User: The target is a GYD domain-containing protein from Trebonia sp., and the binder is a nanobody.

Target sequence: MSTYLYHLVQTPATLAKLIAAPEDRRQTIEPIYKAVGGSVLGFWYGVGGTDVYVLGDLPDDVVATALATRVTSSGAFSSVTTTKLLTVADMLTALGGSAATAAYRAPGEPA

Starting design: QVQLVESGGGSVQAGGSLRLSCAASGSDIFIVEAGWFRQAPGKEREGVAALNDILRKTYYADSVKGRFTVSLDNAKNTVYLQMNSLKPEDTALYYCAALIFSGGPPIPGEGGYYWGQGTQVTVSA

Predicted complex (target, then binder):
Amino acid sequence: MSTYLYHLVQTPATLAKLIAAPEDRRQTIEPIYKAVGGSVLGFWYGVGGTDVYVLGDLPDDVVATALATRVTSSGAFSSVTTTKLLTVADMLTALGGSAATAAYRAPGEPA
Amino acid sequence: QVQLVESGGGSVQAGGSLRLSCAASGSDIFIVEAGWFRQAPGKEREGVAALNDILRKTYYADSVKGRFTVSLDNAKNTVYLQMNSLKPEDTALYYCAALIFSGGPPIPGEGGYYWGQGTQVTVSA
């Protein structure tokens, strides 16, 4: 399970259809993520409305790519960019620290 | 409007084969997950076979493993069920269901599962 950020740029044709029939696109995609073993963590539009940002957890890079390529093949977006993200714990490990060290507490204090 | 239309049902003797088809109508759609279900008279609907095109995984009920094969033709948006070595207990009304996503404009019922009307399979002893 890893965290991915999709950045999608909507075409004018896609925006025209969404203006004609507005909908909550986050609710539409949540079952898609669930069906592939993932979950949506966040969904945003950039100011101006052409950019869409979807943050979610997916099983691996292959699943993340399979979704991205199918979305790209639809022609609804002029660009689909996938960014794999590190957690704070991942970054601490990469820097030579451990998540266990970061969680250390003084003797006698609860976690 | 997306509709699922099953075909390929009919009558066959035990040991025979049938191939069911489930075609999704519409343009610029893709199937994320699809499955076949069956219901015999007086019984509850049961899952028979399913595939997830994104995970590239298939699932089969124990009663059909090794005899049935589910597949997807992405170019035709059609899900198939190849049924071999058919038995009288396979007699049922077979339904397909699919989770379909439009990568483009919204379509009615998107985000939920679409269901077909069913096709009858009858296996005589």

How does the binder sit?

Model: Every structure and binding effect here is computed, not measured. Numbering is sequential along each chain, with no antibody scheme.

The binder covers a mostly helical face. In CDR1, F30 rests on target R70 and V32 on target I32. In CDR2, I54 and L55 meet target V36, and D53 forms a salt bridge with target R70. In CDR3, L99 and F101 flank target I32, while P105 and P106 reach target K17, L18 and E23.

User: G104 in CDR3 grazes target R25 and A76. How would G104F change engagement?

Model: It is predicted to strengthen it, so this becomes the parent sequence, the best so far, on which substitutions are made. F104 lies against target K17, and F101 and P105 shift contacts. The ring may help by covering lysine's hydrocarbon stem in this loop arrangement.

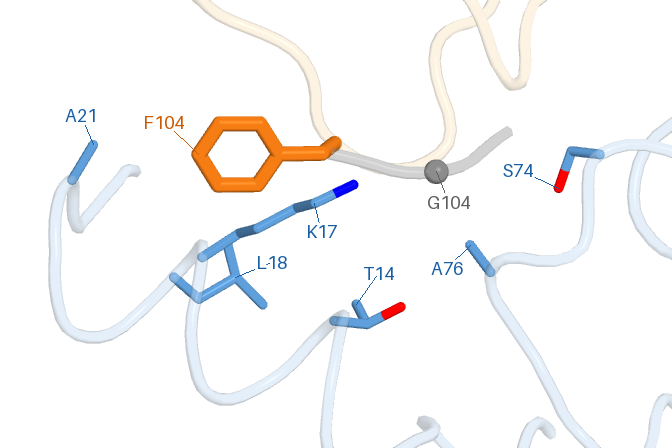
G104F near target K17, L18 and A76, with the old side chain gray, the new one orange and target residues blue. The close-ups each come from a single predicted structure, whose polar contacts are dashed; the text goes by what most predictions agree on, which may be fewer bonds.

User: F30 touches target R70 and V71, while CDR3's G112 has no steady partner. Does F30I+G112R improve binding?

Model: No, predicted binding declines. I30 keeps both partners and R112 finds none, but L99 loses target P31 and F101 loses target S74. Isoleucine may fill the site less well than a ring, though either substitution could be responsible.

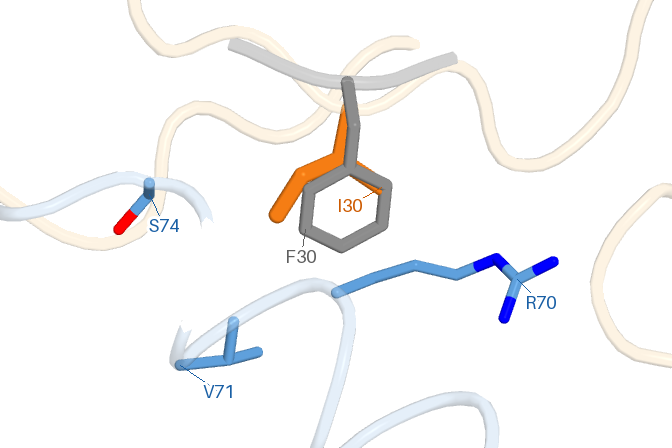
F30I beside target R70, V71 and S74.

User: Does F30L+V32L, changing the residues on target R70, V71 and I32, outperform the parent sequence?

Model: No, it underperforms in the prediction. L30 trades target V71 for S74, and L32 adds target R70. Losing the ring or crowding position 32 could explain it.

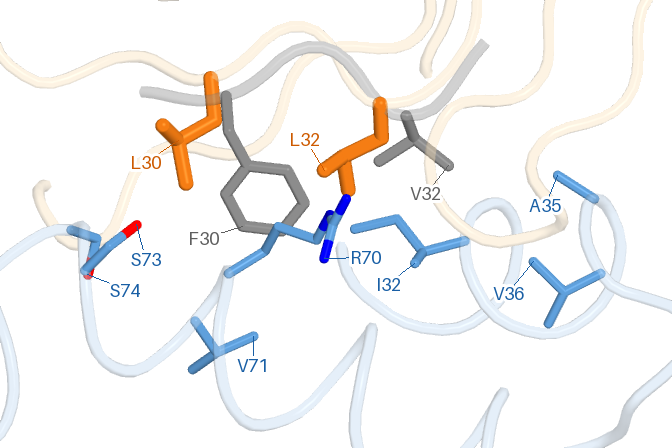
F30L+V32L near target I32, R70, V71 and S74.

User: Besides F30 on target R70 and V71, N52 hydrogen-bonds to the target's A35 backbone and P106 brushes target E23. What does F30V+N52H+P106A do to affinity?

Model: It sharply reduces predicted affinity. V30 loses target V71 and H52 loses the hydrogen bond, which together probably outweigh A106's new backbone bond to target E23.

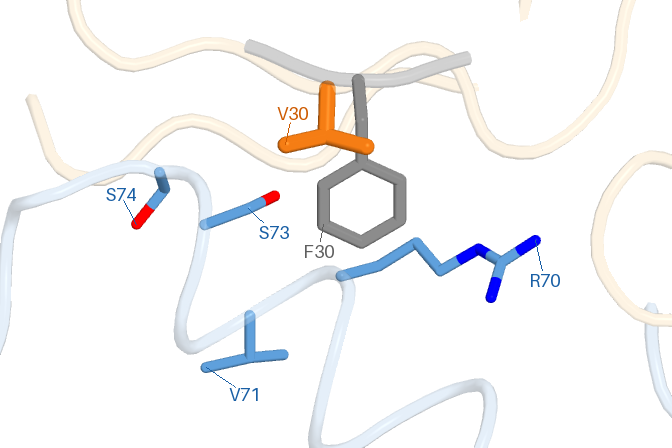
F30V with target R70, V71 and S74.

User: I54 contacts target V36, A66 and R70, P105 contacts target E23 and R25, and G112 is free. Is I54L+P105I+G112L better, worse or the same?

Model: About the same, as modelled, so the parent sequence stays. L54 adds target L67 and L112 reaches target T28 and P31, but I105 hardly meets the target. Gains and losses may cancel.

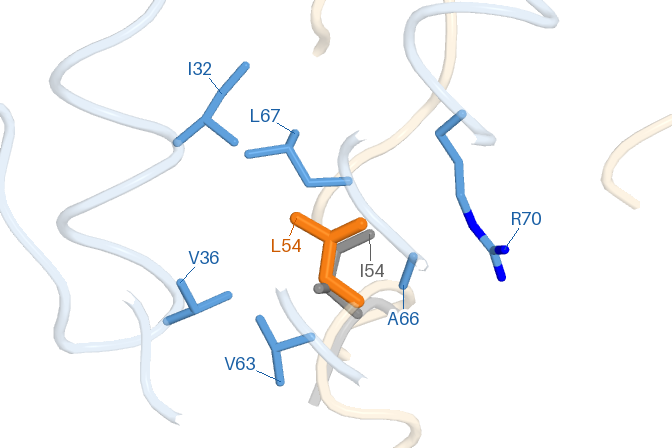
I54L among target V36, A66, L67 and R70.

User: P108 in CDR3 has no lasting contact. If I order P108R, should it bind better or worse?

Model: Neither; expected binding is about the same. R108 also stays clear of the target, so its charge probably matters little.

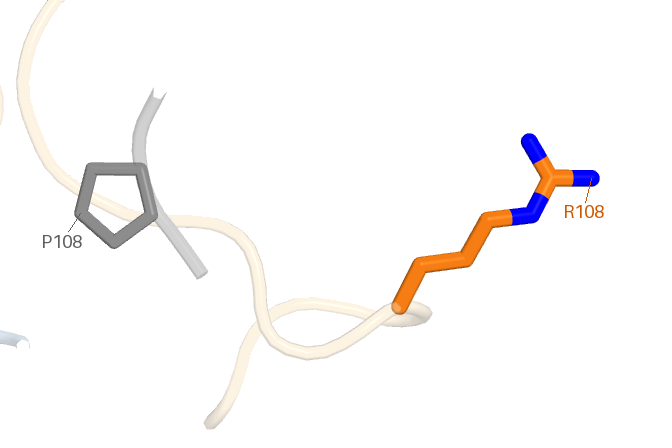
P108R, with the old binder laid onto the new pose and no target residue near enough to draw.

User: CDR1's D28 forms a salt bridge with target K17, L99 covers target P31 and I32, and G112 is free. How would D28S+L99V+G112T change engagement?

Model: Predicted engagement weakens greatly. S28 swaps the salt bridge for a hydrogen bond to the target's S74 backbone, V99 scarcely reaches target I32, and T112 has no partner. Shortening L99 plausibly exposes a hydrophobic patch, though that substitution isn't isolated.

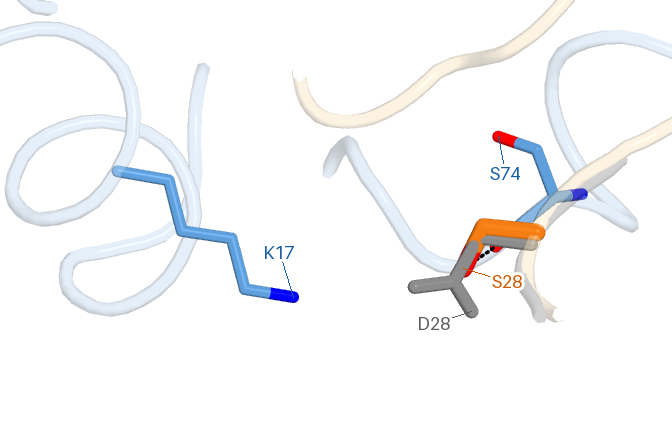
D28S near target K17 and S74.

User: P105 lies on target E23 and R25, P106 skims target E23, and P108 is free. Does P105R+P106V+P108R improve binding?

Model: Yes, computed binding improves, making this the parent sequence. R105 makes a backbone hydrogen bond with target R25, and V106 makes one with target E23 while packing against it. Replacing proline frees a backbone NH, which may help. R108 remains unpartnered.

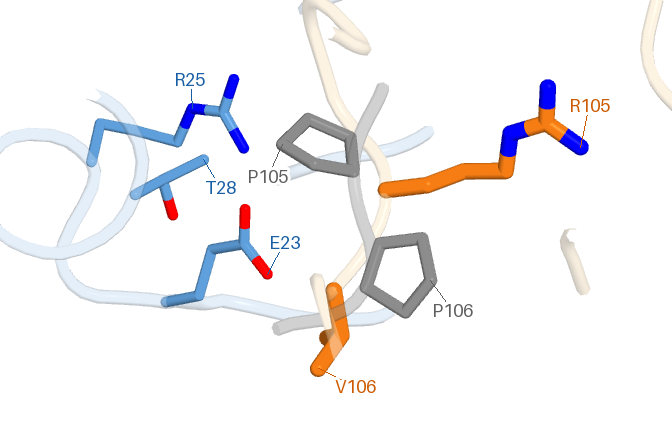
P105R+P106V by target E23, R25 and T28.

User: G111 in CDR3 only brushes target P31. Does G111N outperform the parent sequence?

Model: No, they are predicted to perform alike. N111 is just as peripheral.

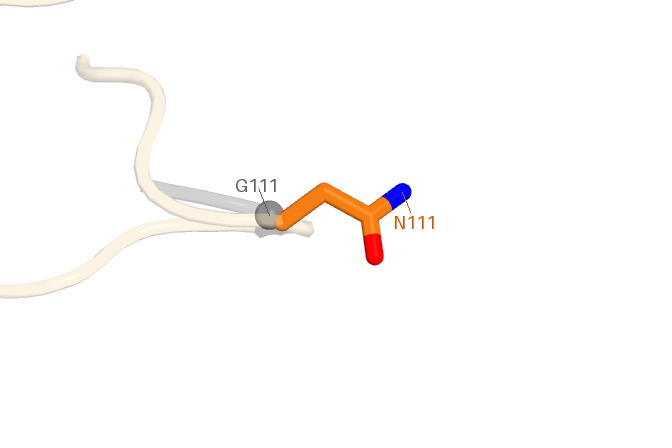
G111N, with no target residue near enough to draw.

User: F30 contacts target R70 and V71, while G103 and V106 make backbone bonds with target R25 and E23, respectively. What does F30Y+G103F+V106Y do to affinity?

Model: It lowers predicted affinity. Y30 hydrogen-bonds to target R70, F103 reaches target V71 and S74, and Y106 adds target T28. However, positions 30 and 101 lose target V71, and I54 loses target A66 and R70. The extra bulk may displace existing packing.

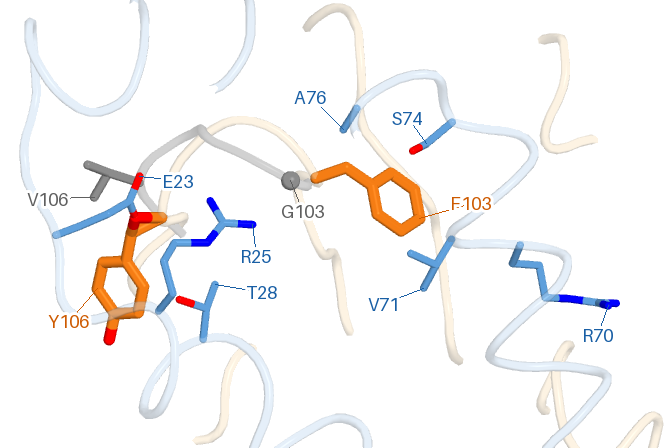
G103F+V106Y near target E23, R25, T28, V71 and S74.

User: D28 now only grazes target S74. Is D28F better, worse or the same?

Model: About the same in the model. F28 spreads over target S74, G75 and A76, an edge perhaps too exposed to reward a ring.

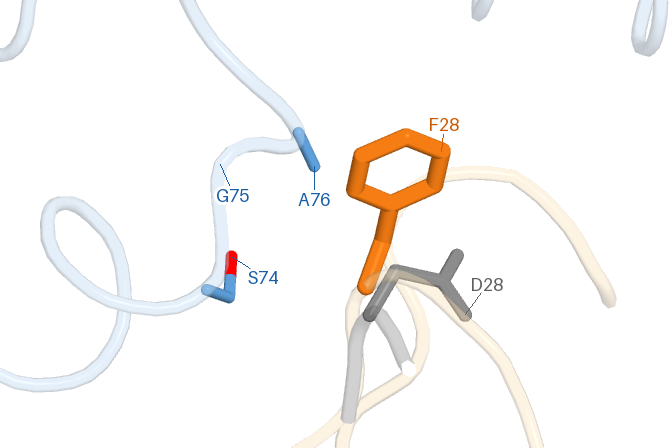
D28F against target S74, G75 and A76.

User: CDR1's E33 skims target A35, F101 contacts target I32, V71, S74 and F77, and F104 covers target K17 and L18. Should E33Y+F101L+F104T bind better or worse?

Model: Far worse, by prediction. Y33 has no steady contact, L101 keeps only target I32 and V71, and T104 only target K17. S102 also loses its backbone bond with target R25. Leucine may underfill the hydrophobic site, but the other substitutions could share the cost.

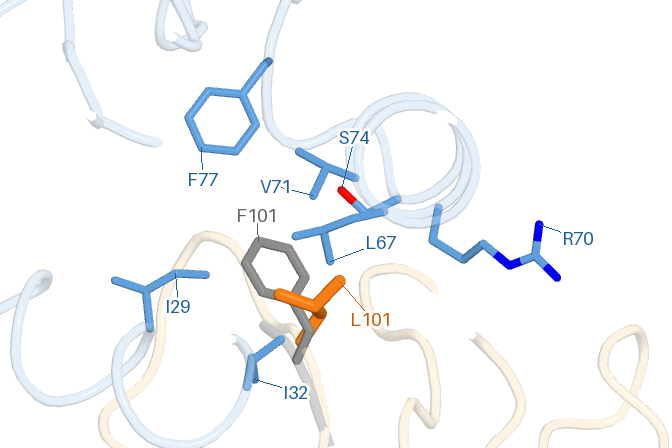
F101L among target I32, V71, S74 and F77.

User: How would E33R alone, at that light contact with target A35, change engagement?

Model: It greatly weakens modelled engagement. R33 hydrogen-bonds to the target's A35 backbone, but the binder shifts: L99 leaves target P31 and I32, and F101 leaves target V71. That lost packing probably outweighs the new bond.

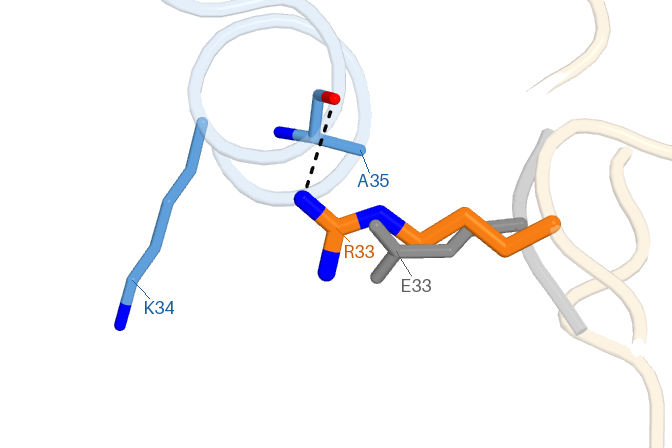
E33R beside target K34 and A35.

User: Does D28G, removing the side chain that brushes target S74, improve binding?

Model: No, predicted binding is on a par. G28 still skims target S74, suggesting this side chain contributes little.

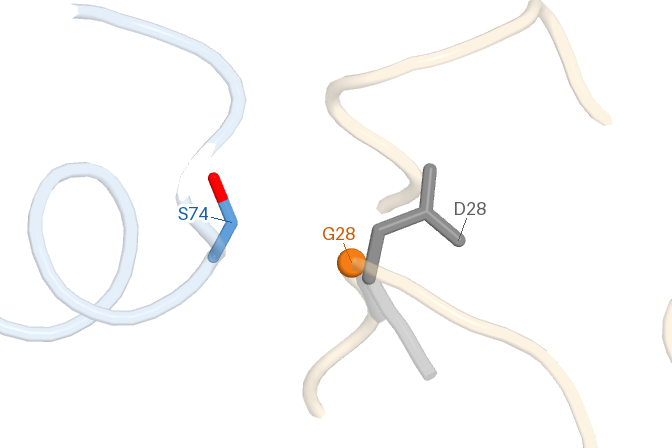
D28G next to target S74.

User: F104 rests on target K17 and L18, and R105 makes a backbone bond with target R25. Does F104G+R105P outperform the parent sequence?

Model: Yes, it is predicted to, and it becomes the parent sequence. G104 takes over the bond with target R25, P105 settles on target K17, L18 and A21, and S27 hydrogen-bonds to target K17. Both substitutions restore starting residues. With V106 and R108 present, proline can apparently cover the patch the ring occupied.

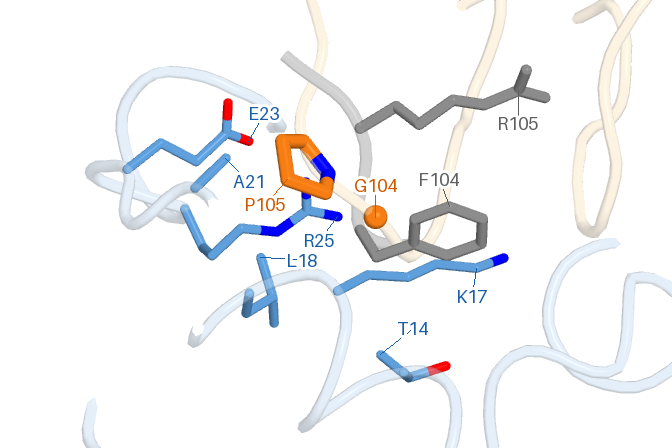
F104G+R105P near target K17, L18, A21 and R25.

User: D28 now pairs with target K17 and touches A76, while V106 bonds to target E23 and touches T28. What does D28F+V106T do to affinity?

Model: Predicted affinity barely moves. F28 packs against target K17, S74, G75 and A76, and T106 keeps the backbone bond and adds a side-chain bond to target E23. These may offset the lost salt bridge and S27 hydrogen bond.

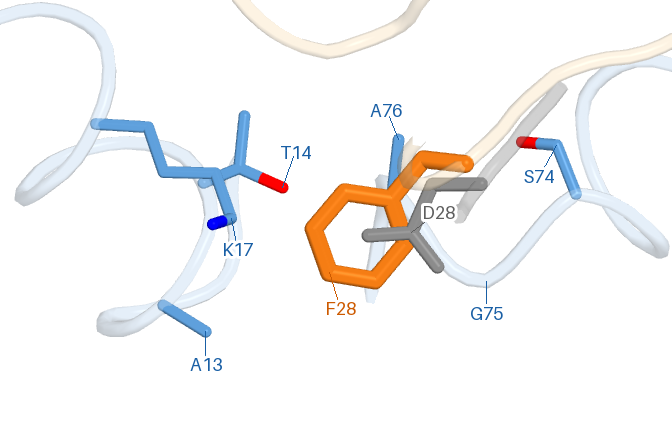
D28F near target K17, S74, G75 and A76.

User: L99 sits on target P31 and I32. Is L99W better, worse or the same?

Model: Much worse, as computed. W99 retains only target P31, and S27 loses target K17. Tryptophan is probably too bulky to fit against target I32.

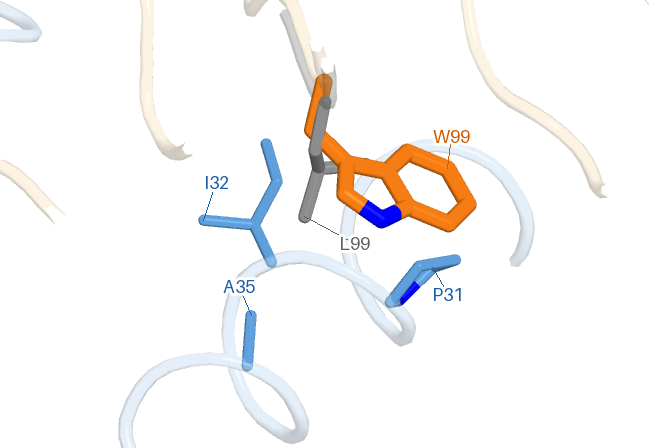
L99W with target P31, I32 and A35.

User: With L99 on that same patch and R108 free, should L99F+R108A bind better or worse?

Model: Worse; expected binding drops. F99 keeps target P31 and I32 and adds A35, while A108 has no partner. The contacts don't explain the drop, though a ring may fit less comfortably than leucine.

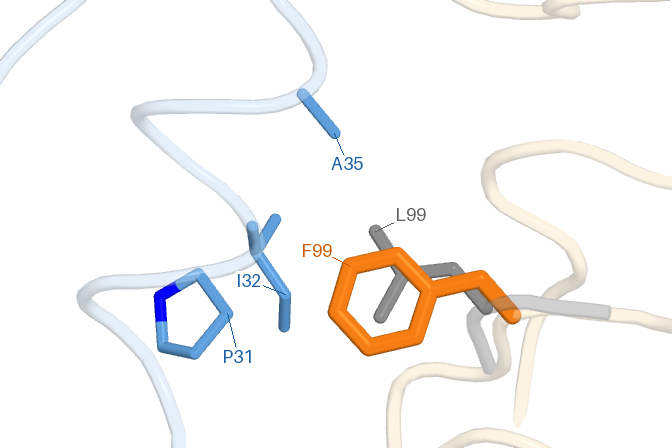
L99F with target P31, I32 and A35.

User: Binder I29 grazes target S74, G103 makes a backbone bond with target R25, and R108 is free. How would I29F+G103P+R108G change engagement?

Model: It weakens predicted engagement. P103 keeps the bond and reaches target V71 and S74, while F29 and G108 have no steady partners. S27, D28 and I54 each lose a contact. Proline may constrain the loop unfavorably, but no substitution is isolated.

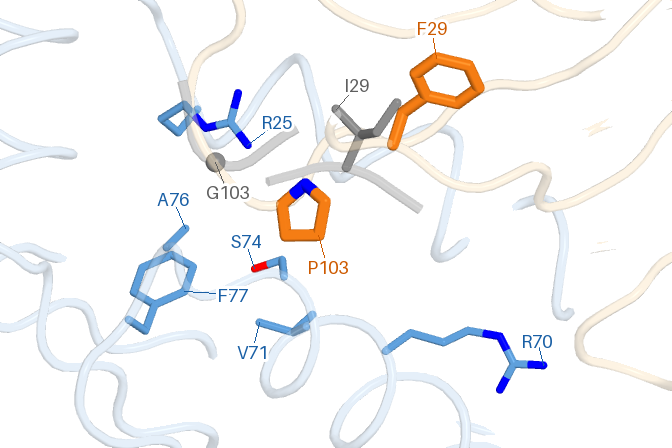
G103P+I29F near target R25, V71 and S74.

User: Which design is best overall?

Model: The one produced by F104G+R105P, which amounts to the starting design with P106V+P108R. It is predicted to bind far better than the start, with a confidently modelled interface.

Final design: QVQLVESGGGSVQAGGSLRLSCAASGSDIFIVEAGWFRQAPGKEREGVAALNDILRKTYYADSVKGRFTVSLDNAKNTVYLQMNSLKPEDTALYYCAALIFSGGPVIRGEGGYYWGQGTQVTVSA

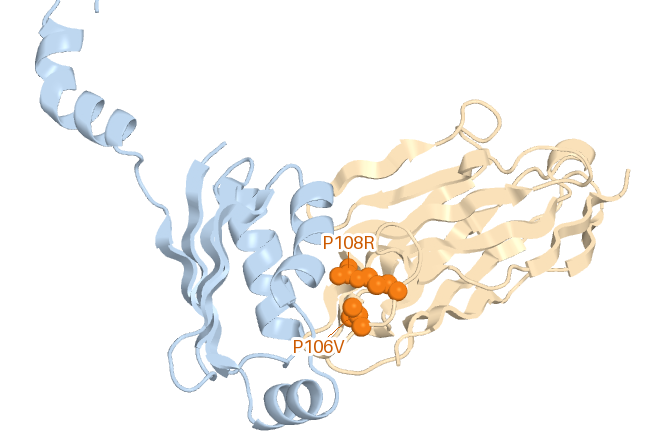
The final complex, with the target pale blue, the binder pale orange and side chains that differ from the start as orange spheres.

User: What does this target want from a binder?

Model: The predictions favor well-fitted hydrophobic side chains on its helices: leucine at binder position 99 on target P31 and I32, aromatic F30 and F101 around target V71, and aliphatic 54 and 55 on target V36. The evidence for F30 and F101 comes only from combined substitutions. N52 supplies a hydrogen bond to target A35, and D53 a salt bridge to target R70.

In CDR3, the favored design has backbone bonds from S102, G103 and G104 to target R25, P105 on target K17 and L18, and a backbone bond from V106 to target E23. V106 probably matters more than R108, since P108R alone changes little. Positions 28 and 111 also appear tolerant.

The predictions argue against rings at 99 and arginine at 33 and, less certainly, against shortening L99 or replacing G103. Added contacts seem to offer little when they disturb the central packing.